Side-chain replacements in a nanobody against an archaeal core-binding domain

A tryptophan sits on a helix of our target, offering a binder both a broad aromatic face and a ring NH that can donate a hydrogen bond. The target is a core-binding (CB) domain-containing protein from a Candidatus Bathyarchaeota archaeon, and the binder is a nanobody of 115 residues.

Here is the target: MGIYDYEERLRWYRRIIKHLRNSGLALRFLDHLAVLGLSVARISKYASHLPALLRVIDFDLADATREYVERVVAWINSQPYKEWTKHDKKLVLRKLIQYAKYGSCEKRG

And here is the starting nanobody: QLQLVESGGGLVQAGGSMRLSCAASRNISIAEMGWHRQAPGKQRELVAKIGFGNTEYADSVKGRFTISRDNTKNTVYLQMNSLKVEDTAVYYCAAYTIRSGETYWGQGTQVTVSS

Backbone model:
Amino acid sequence: MGIYDYEERLRWYRRIIKHLRNSGLALRFLDHLAVLGLSVARISKYASHLPALLRVIDFDLADATREYVERVVAWINSQPYKEWTKHDKKLVLRKLIQYAKYGSCEKRG
Amino acid sequence: QLQLVESGGGLVQAGGSMRLSCAASRNISIAEMGWHRQAPGKQRELVAKIGFGNTEYADSVKGRFTISRDNTKNTVYLQMNSLKVEDTAVYYCAAYTIRSGETYWGQGTQVTVSS
Repeated sequence: MGIYDYEERLRWYRRIIKHLRNSGLALRFLDHLAVLGLSVARISKYASHLPALLRVIDFDLADATREYVERVVAWINSQPYKEWTKHDKKLVLRKLIQYAKYGSCEKRG
Repeated sequence: QLQLVESGGGLVQAGGSMRLSCAASRNISIAEMGWHRQAPGKQRELVAKIGFGNTEYADSVKGRFTISRDNTKNTVYLQMNSLKVEDTAVYYCAAYTIRSGETYWGQGTQVTVSS
């Protein structure tokens, strides 16, 4: 799969994300991953998980509490997702929360 | 704070169809919505659930029931086709949100399927 396929997917996910709660922070998070040097393919993968997360997250990310985050994790675990999808969504959630709280996140998990 | 009101229940003959509605007092786009039912002498059971990108059905209703939502009307629907006597129950609308951490329930609507 070529780099242009991933760029198109990322543009598509960004359009979806734009209309969701916490959209500004989420889009800046994706931009931050590019600053950290992640490939377009990896950023597109992160973006692919954001719509489901942003739809379930009914609080401002800046005000996230441990309790709220644990409830989101429990929700991910309760979904009929494959185990690798659950893992990936939880990783994306952790990075997003790190970014929301500190303005940065670790490049790797 | 979130109020749910079910409607559309009643008496129907086996093989018939019925559509239940659940009107929410607030925006449901942020909620995982569901239908549960409780027959006399039985535990309340999940019938269908519509969340953030997926739906889920109890095995006993797959292929016969369809859950849907209209976020512009703050309403969740349960289309019930090919009804059986064993579908007789009180049907409850349910909602779950992360901030609340709790499930909100409606008062229920009776569905009675006669042979």

Numbering runs sequentially along each chain, without an antibody scheme. Every structure and every change in binding comes from computation, and nothing here is measured.

That tryptophan is Trp75, and at the start it forms a hydrogen bond with Glu32 in the binder's CDR1 loop. CDR2 lies against target Arg55, Val56, Trp75 and Gln79, while CDR3 reaches the area around target Asp58, Phe59, Tyr68 and Arg71. We compare each mutant with the best design so far, which I call the working design.

We begin with Ser100Ile, in CDR3. Set against the starting design, its predicted binding is far inferior. The serine only grazes target Arg71, and with isoleucine the nanobody cannot be placed on the target with confidence. A branched, greasy side chain may suit this edge poorly, but we have no reliable new contacts to check.

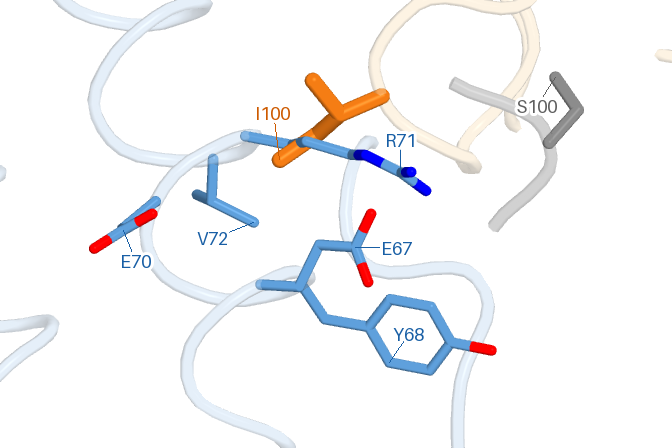
Ser100Ile is laid onto the earlier pose near target Tyr68, Glu70 and Arg71, with the old side chain in gray, the new one in orange and target residues in blue. Throughout, dashed lines are the polar contacts of just the one model drawn; the discussion ignores those that don't recur across predictions.

Relative to the working design, Thr97Tyr is predicted to strongly disfavor complex formation. This CDR3 threonine makes only glancing contact with target Asp58, and the mutant has no dependable binding geometry. Perhaps the loop cannot accommodate so large a ring.

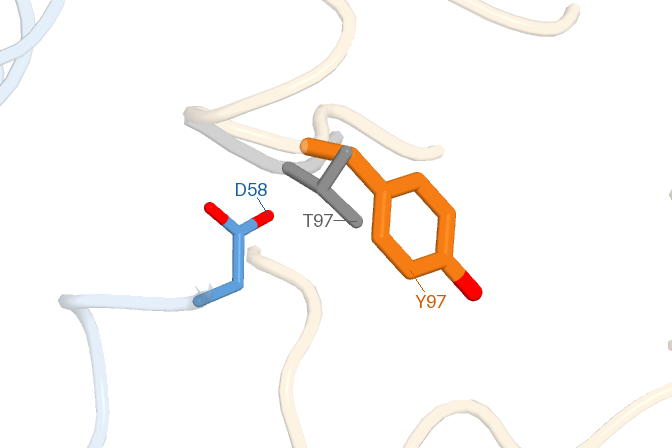
Thr97Tyr is shown beside target Asp58.

The Gly101Asp mutant seems, in the model, to bind far less strongly than the working design. Gly101, also in CDR3, brushes target Arg71, so you might expect an aspartate to make a salt bridge. Yet no convincing complex emerges. The loop may need the small size or backbone freedom of glycine.

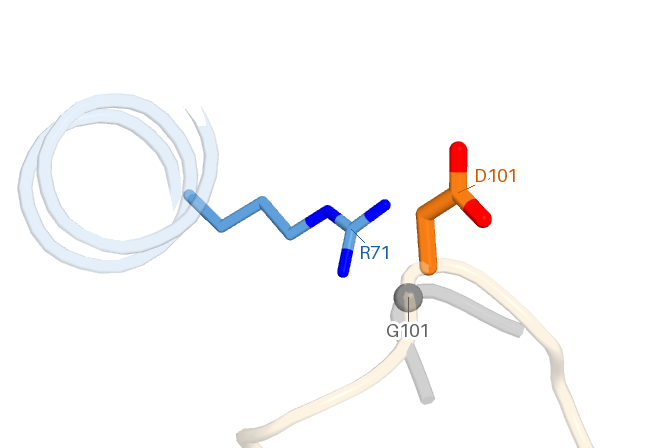
Gly101Asp is overlaid on the earlier pose next to target Arg71.

As for Ile30Pro, in CDR1, the nanobody ends up with better predicted binding. Proline rests against target Asp58, just as isoleucine does, and the differences appear elsewhere. Binder Glu32 gains a hydrogen bond to target Gln79, while binder Ile98 loses a backbone hydrogen bond to target Asp58. Proline restricts the backbone, so it may shift how the loop sits. We carry Pro30 forward.

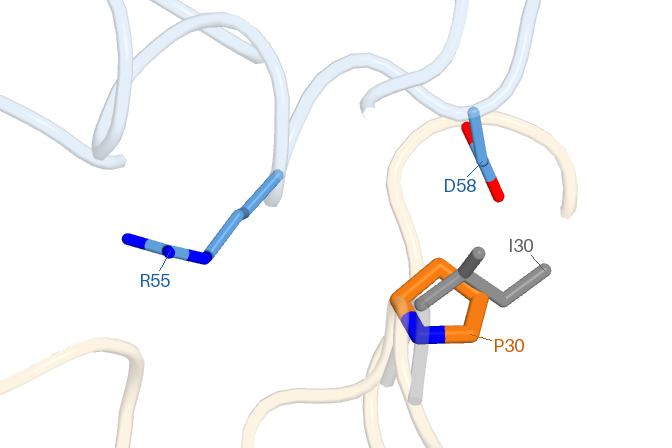
Ile30Pro is shown with target Arg55 and Asp58.

If the binder now acquires Arg99Ala, the complex is expected to be much less stable. This CDR3 arginine leans on target Asp58 and makes backbone hydrogen bonds with Asp58 and Arg71. Alanine could in principle keep backbone bonds, but the mutant's placement is uncertain, which suggests that the long, positive side chain helps hold the arrangement together.

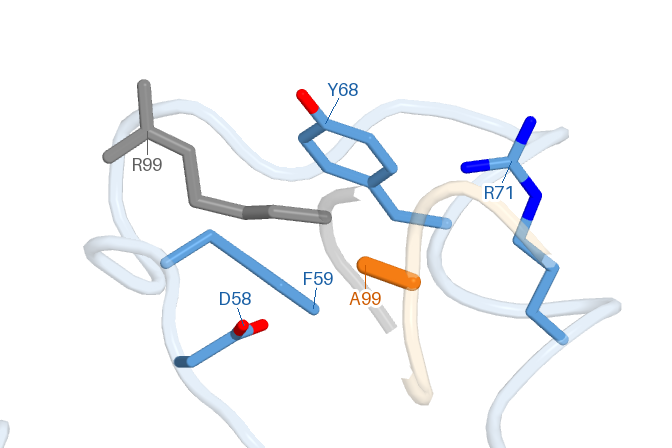
Arg99Ala is superimposed on the earlier pose among target Asp58, Phe59, Tyr68 and Arg71.

When we set Ile98Tyr against the working design, its computed binding is far inferior. Ile98, in CDR3, nestles among target Val56, Phe59, Tyr68, Arg71 and Val72, with a backbone hydrogen bond to Arg71. This largely hydrophobic pocket is a natural home for a compact aliphatic group. Tyrosine gives no trustworthy complex, plausibly because its long ring and polar tip do not fit.

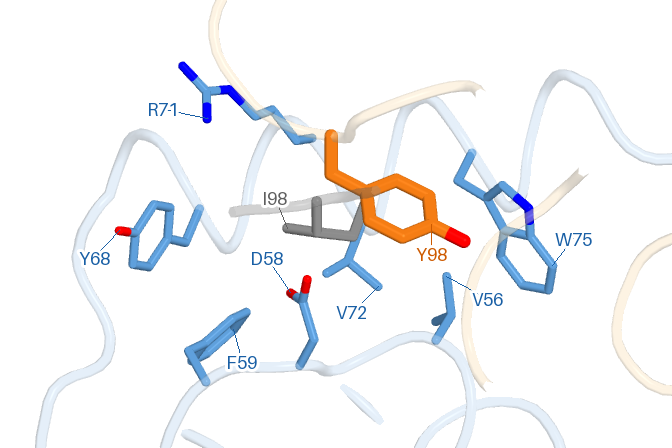
Ile98Tyr is laid onto the earlier pose amid target Val56, Phe59, Tyr68, Arg71 and Val72.

Compared with the working design, Asn54Val is predicted to favor complex formation. This CDR2 asparagine has a hydrogen bond to target Gln79 in the starting design, but by now it hardly reaches that residue. Valine settles against the neighboring target Pro80. The likely gain is that an underused polar group gives way to a nonpolar contact with the proline ring. Val54 joins Pro30 in the working design.

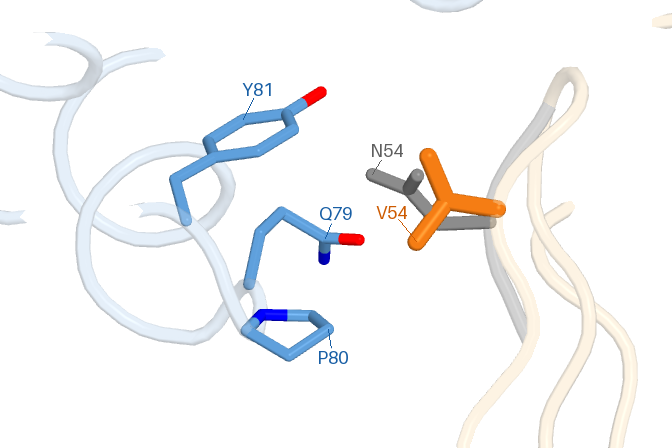
Asn54Val is shown alongside target Gln79, Pro80 and Tyr81.

It seems from the prediction that Arg99Leu binds much less strongly than the working design. Here the arginine lies against target Asp58 and Tyr68 and keeps its backbone hydrogen bonds, but it is also near the positive charge of target Arg21. Leucine would remove that repulsion and retain some bulk, yet it yields no reliable placement. Hydrophobic bulk alone is apparently not enough.

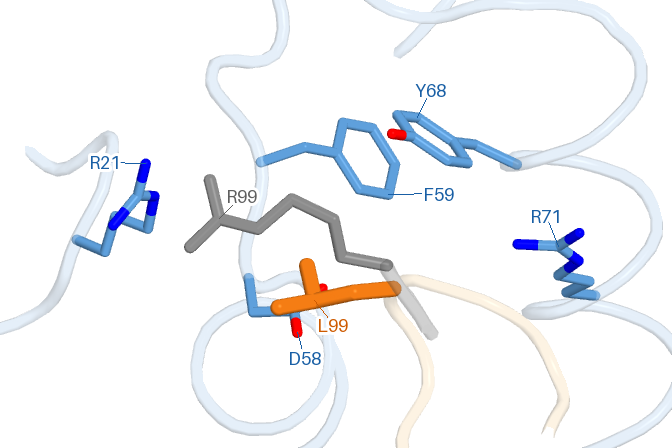
Arg99Leu is overlaid on the earlier pose with target Arg21, Asp58, Tyr68 and Arg71.

With Tyr96Asp, the nanobody ends up binding far worse in the model. This CDR3 tyrosine only skims target Arg71, and the mutant cannot be confidently positioned. So light a contact does not explain so large a loss, though the ring may support the nanobody's own loop.

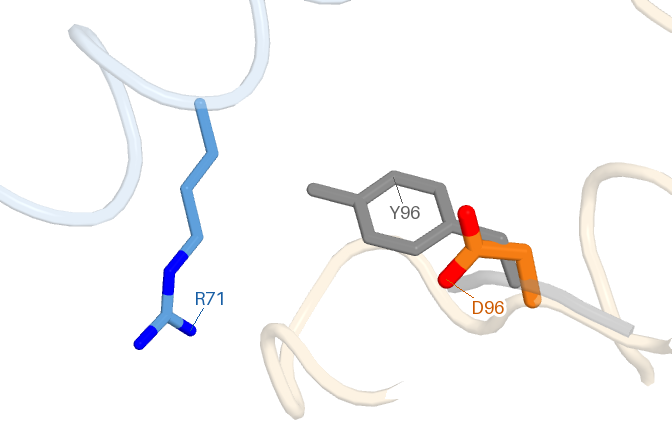
Tyr96Asp is placed on the earlier pose beside target Arg71.

Assuming the binder acquires Gly101Tyr, the complex is predicted to be far less stable. The glycine again sits at the fringe of target Arg71, and tyrosine leaves the binding mode unresolved. An acid and an aromatic now fare alike here, which fits the idea that this position has little tolerance for a side chain.

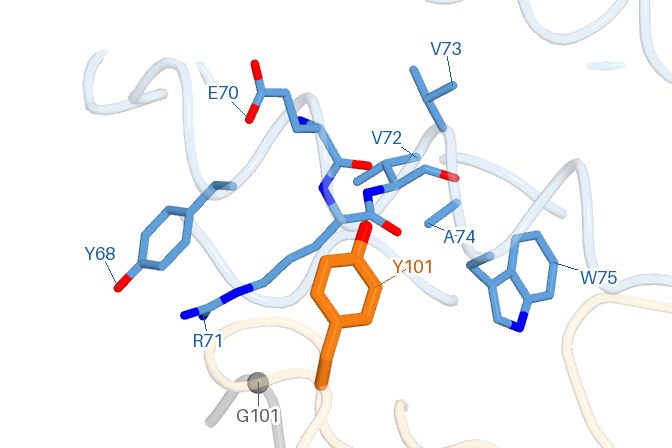
Gly101Tyr is laid onto the earlier pose along the target helix bearing Tyr68, Arg71 and Trp75.

Next we set Phe52Ile, in CDR2, against the working design, and its modelled binding is far inferior. Phenylalanine lies across target Arg55, Val56 and Trp75. Isoleucine touches all of these and adds target Ala52, so reaching more neighbors does not guarantee a better fit. A flat ring may meet the tryptophan and arginine in a way that a branched chain cannot.

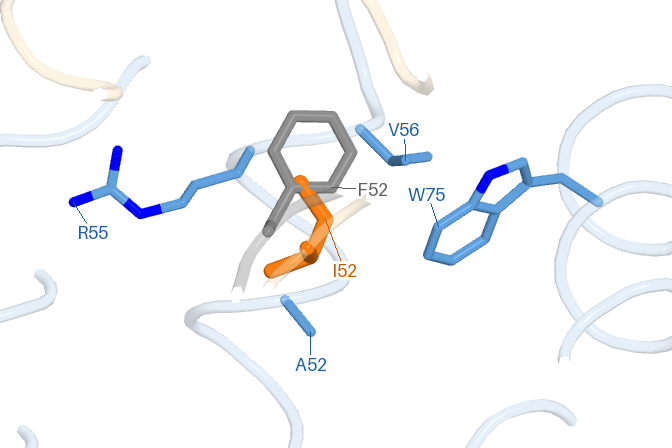
Phe52Ile is shown with target Ala52, Arg55, Val56 and Trp75.

Relative to the working design, Phe52Met is computed to disfavor complex formation heavily. Methionine keeps the ring's partners and also reaches target Ala52, but the interface shifts around it. Binder Ala31 now meets target Val56 and Trp75, and binder Ile98 regains its backbone bond to target Asp58 while parting from Tyr68. Binder Pro30 loses target Asp58, and binder Glu32 loses its hydrogen bond to Trp75. The rigid ring may therefore help set how the other loops sit.

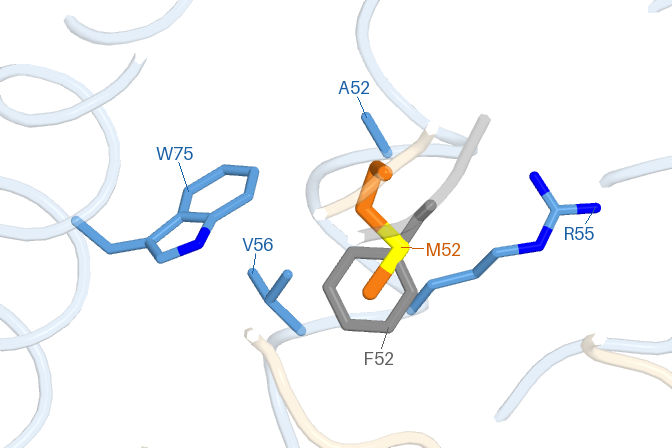
Phe52Met is drawn among target Ala52, Arg55, Val56 and Trp75.

The Arg99Glu mutant appears, by computation, to bind far less strongly than the working design. Reversing the charge might attract target Arg21, but it also puts an acid where the arginine rests on target Asp58, and no credible complex results. Taken with alanine and leucine, this suggests that a long, positive side chain beside Asp58 is worth the nearby like charge.

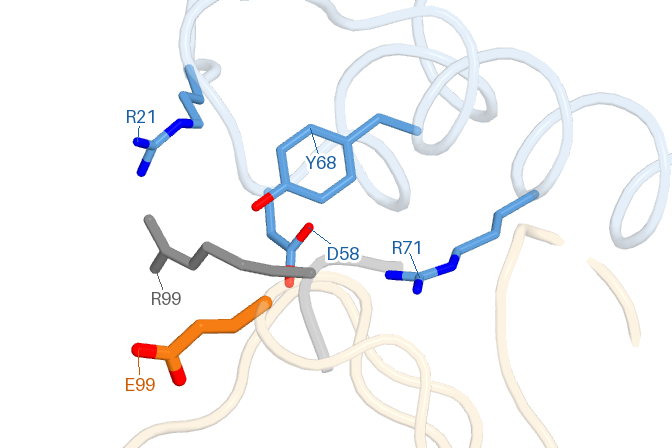
Arg99Glu is superimposed on the earlier pose near target Arg21, Asp58, Tyr68 and Arg71.

As for Glu32His, in CDR1, predicted binding ends up much worse. Glutamate has hydrogen bonds to target Trp75 and Gln79. Histidine keeps the bond to Trp75 and presses against both that ring and target Val56, but the link to Gln79 is gone, and binder Phe52 loses its contact with Trp75. I read this as the histidine competing with the phenylalanine for the tryptophan, although the missing hydrogen bond may matter too.

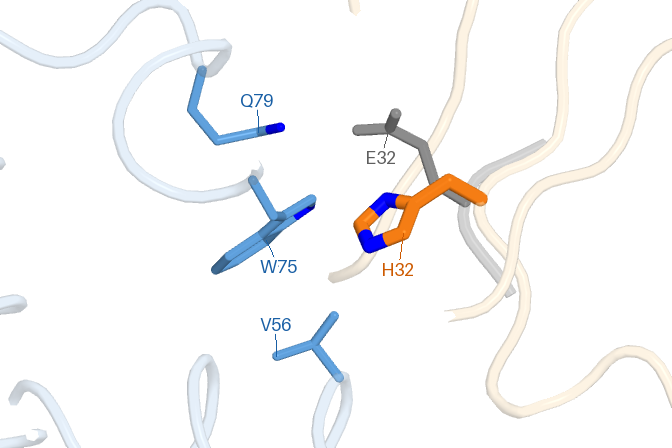
Glu32His is shown with target Val56, Trp75 and Gln79.

Should the binder acquire Pro30Gln, the complex is expected to be more stable. Proline touches only target Asp58. Glutamine keeps that contact, lies along target Arg21 and Arg55, and forms hydrogen bonds with Arg21 and with the target backbone at Leu54, Arg55 and Ile57. Here a helix gives way to a loop, where backbone groups are often free for partners. An amide that both donates and accepts can serve them, as the side chains of isoleucine and proline cannot, and that probably explains the gain. Gln30 enters the working design alongside Val54.

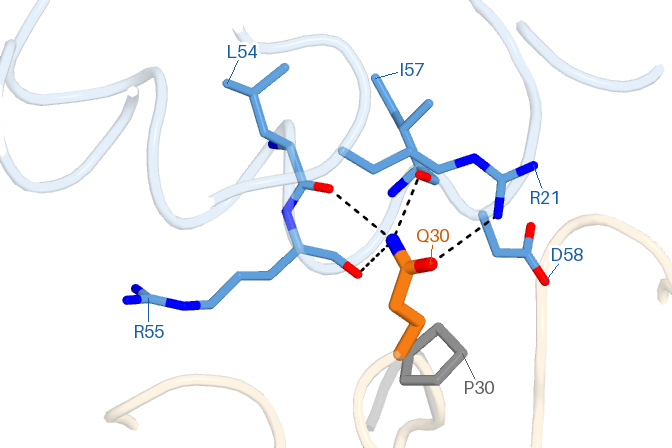
Pro30Gln is shown with target Arg21, Leu54, Arg55, Ile57 and Asp58.

Set against this working design, Phe52Gln has far inferior predicted binding. Glutamine stays against target Arg55 and Val56 but gives up Trp75, and binder Arg99 no longer rests on target Asp58. A polar amide seems a poor substitute for the ring on this mostly nonpolar patch.

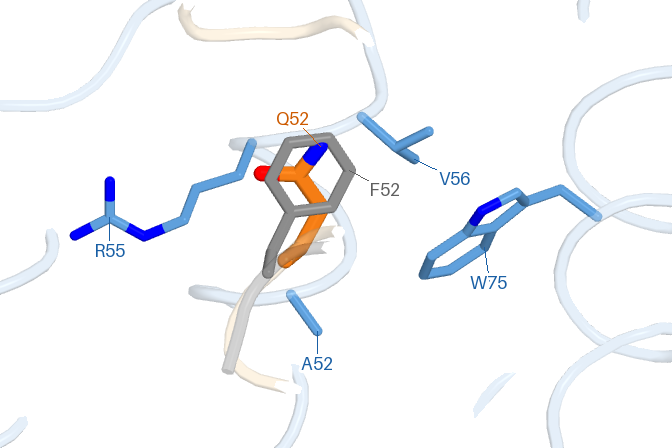
Phe52Gln is drawn beside target Ala52, Arg55, Val56 and Trp75.

Relative to the working design, Phe52Tyr is predicted to disfavor complex formation sharply. Tyrosine keeps the contacts with target Arg55, Val56 and Trp75, while binder Gln30 loses its hydrogen bond to target Arg21. The contacts do not fully explain a loss this large. The added hydroxyl may be hard to accommodate, so an aromatic ring alone does not seem sufficient.

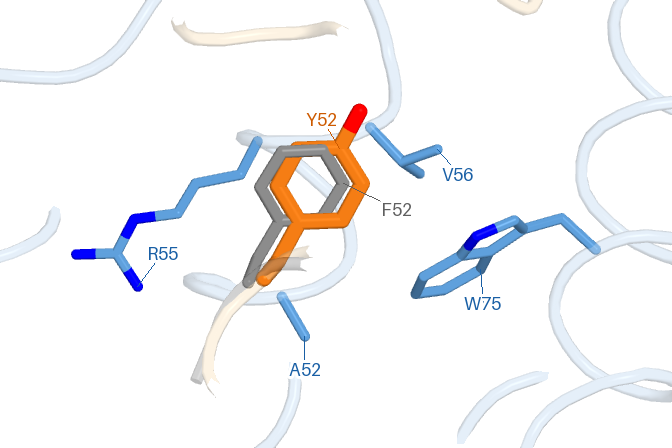
Phe52Tyr is shown against target Ala52, Arg55, Val56 and Trp75.

The best design of the series thus carries Ile30Gln and Asn54Val relative to the start. Its predicted binding is far better than that of the starting nanobody, and its interface is modelled with confidence.

Here is its sequence: QLQLVESGGGLVQAGGSMRLSCAASRNISQAEMGWHRQAPGKQRELVAKIGFGVTEYADSVKGRFTISRDNTKNTVYLQMNSLKVEDTAVYYCAAYTIRSGETYWGQGTQVTVSS

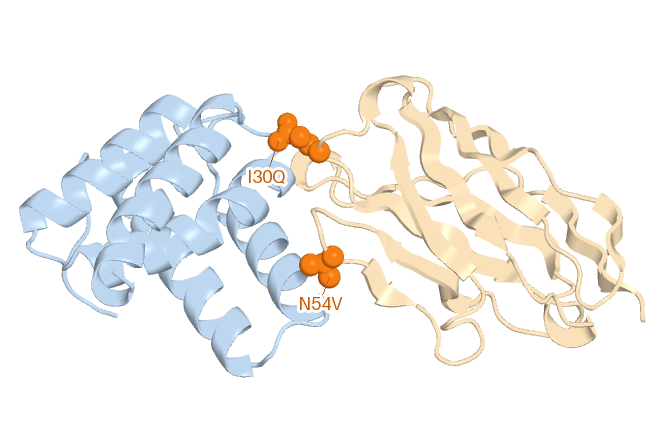
The whole final complex is shown with the target in pale blue, the binder in pale orange, and the changed side chains, Gln30 and Val54, as orange spheres.

So what does this target want from a binder? Around target Trp75, the predictions favor phenylalanine at binder position 52, covering the patch shared with Arg55 and Val56, and glutamate at position 32, bonded to Trp75 and Gln79. In CDR3 they favor isoleucine at 98 for the hydrophobic pocket and arginine at 99 beside target Asp58. They also favor glutamine at 30, whose amide reaches the target backbone and Arg21, and a small nonpolar valine at 54 against target Pro80.

The predictions argue against aliphatic, polar or hydroxyl-bearing substitutes for binder Phe52, histidine at 32, tyrosine at 98, and removing or reversing the charge at 99. They also favor leaving binder Tyr96, Thr97, Ser100 and Gly101 alone. These residues scarcely meet the target, yet every bulky or acidic replacement tried among them carries a large predicted cost.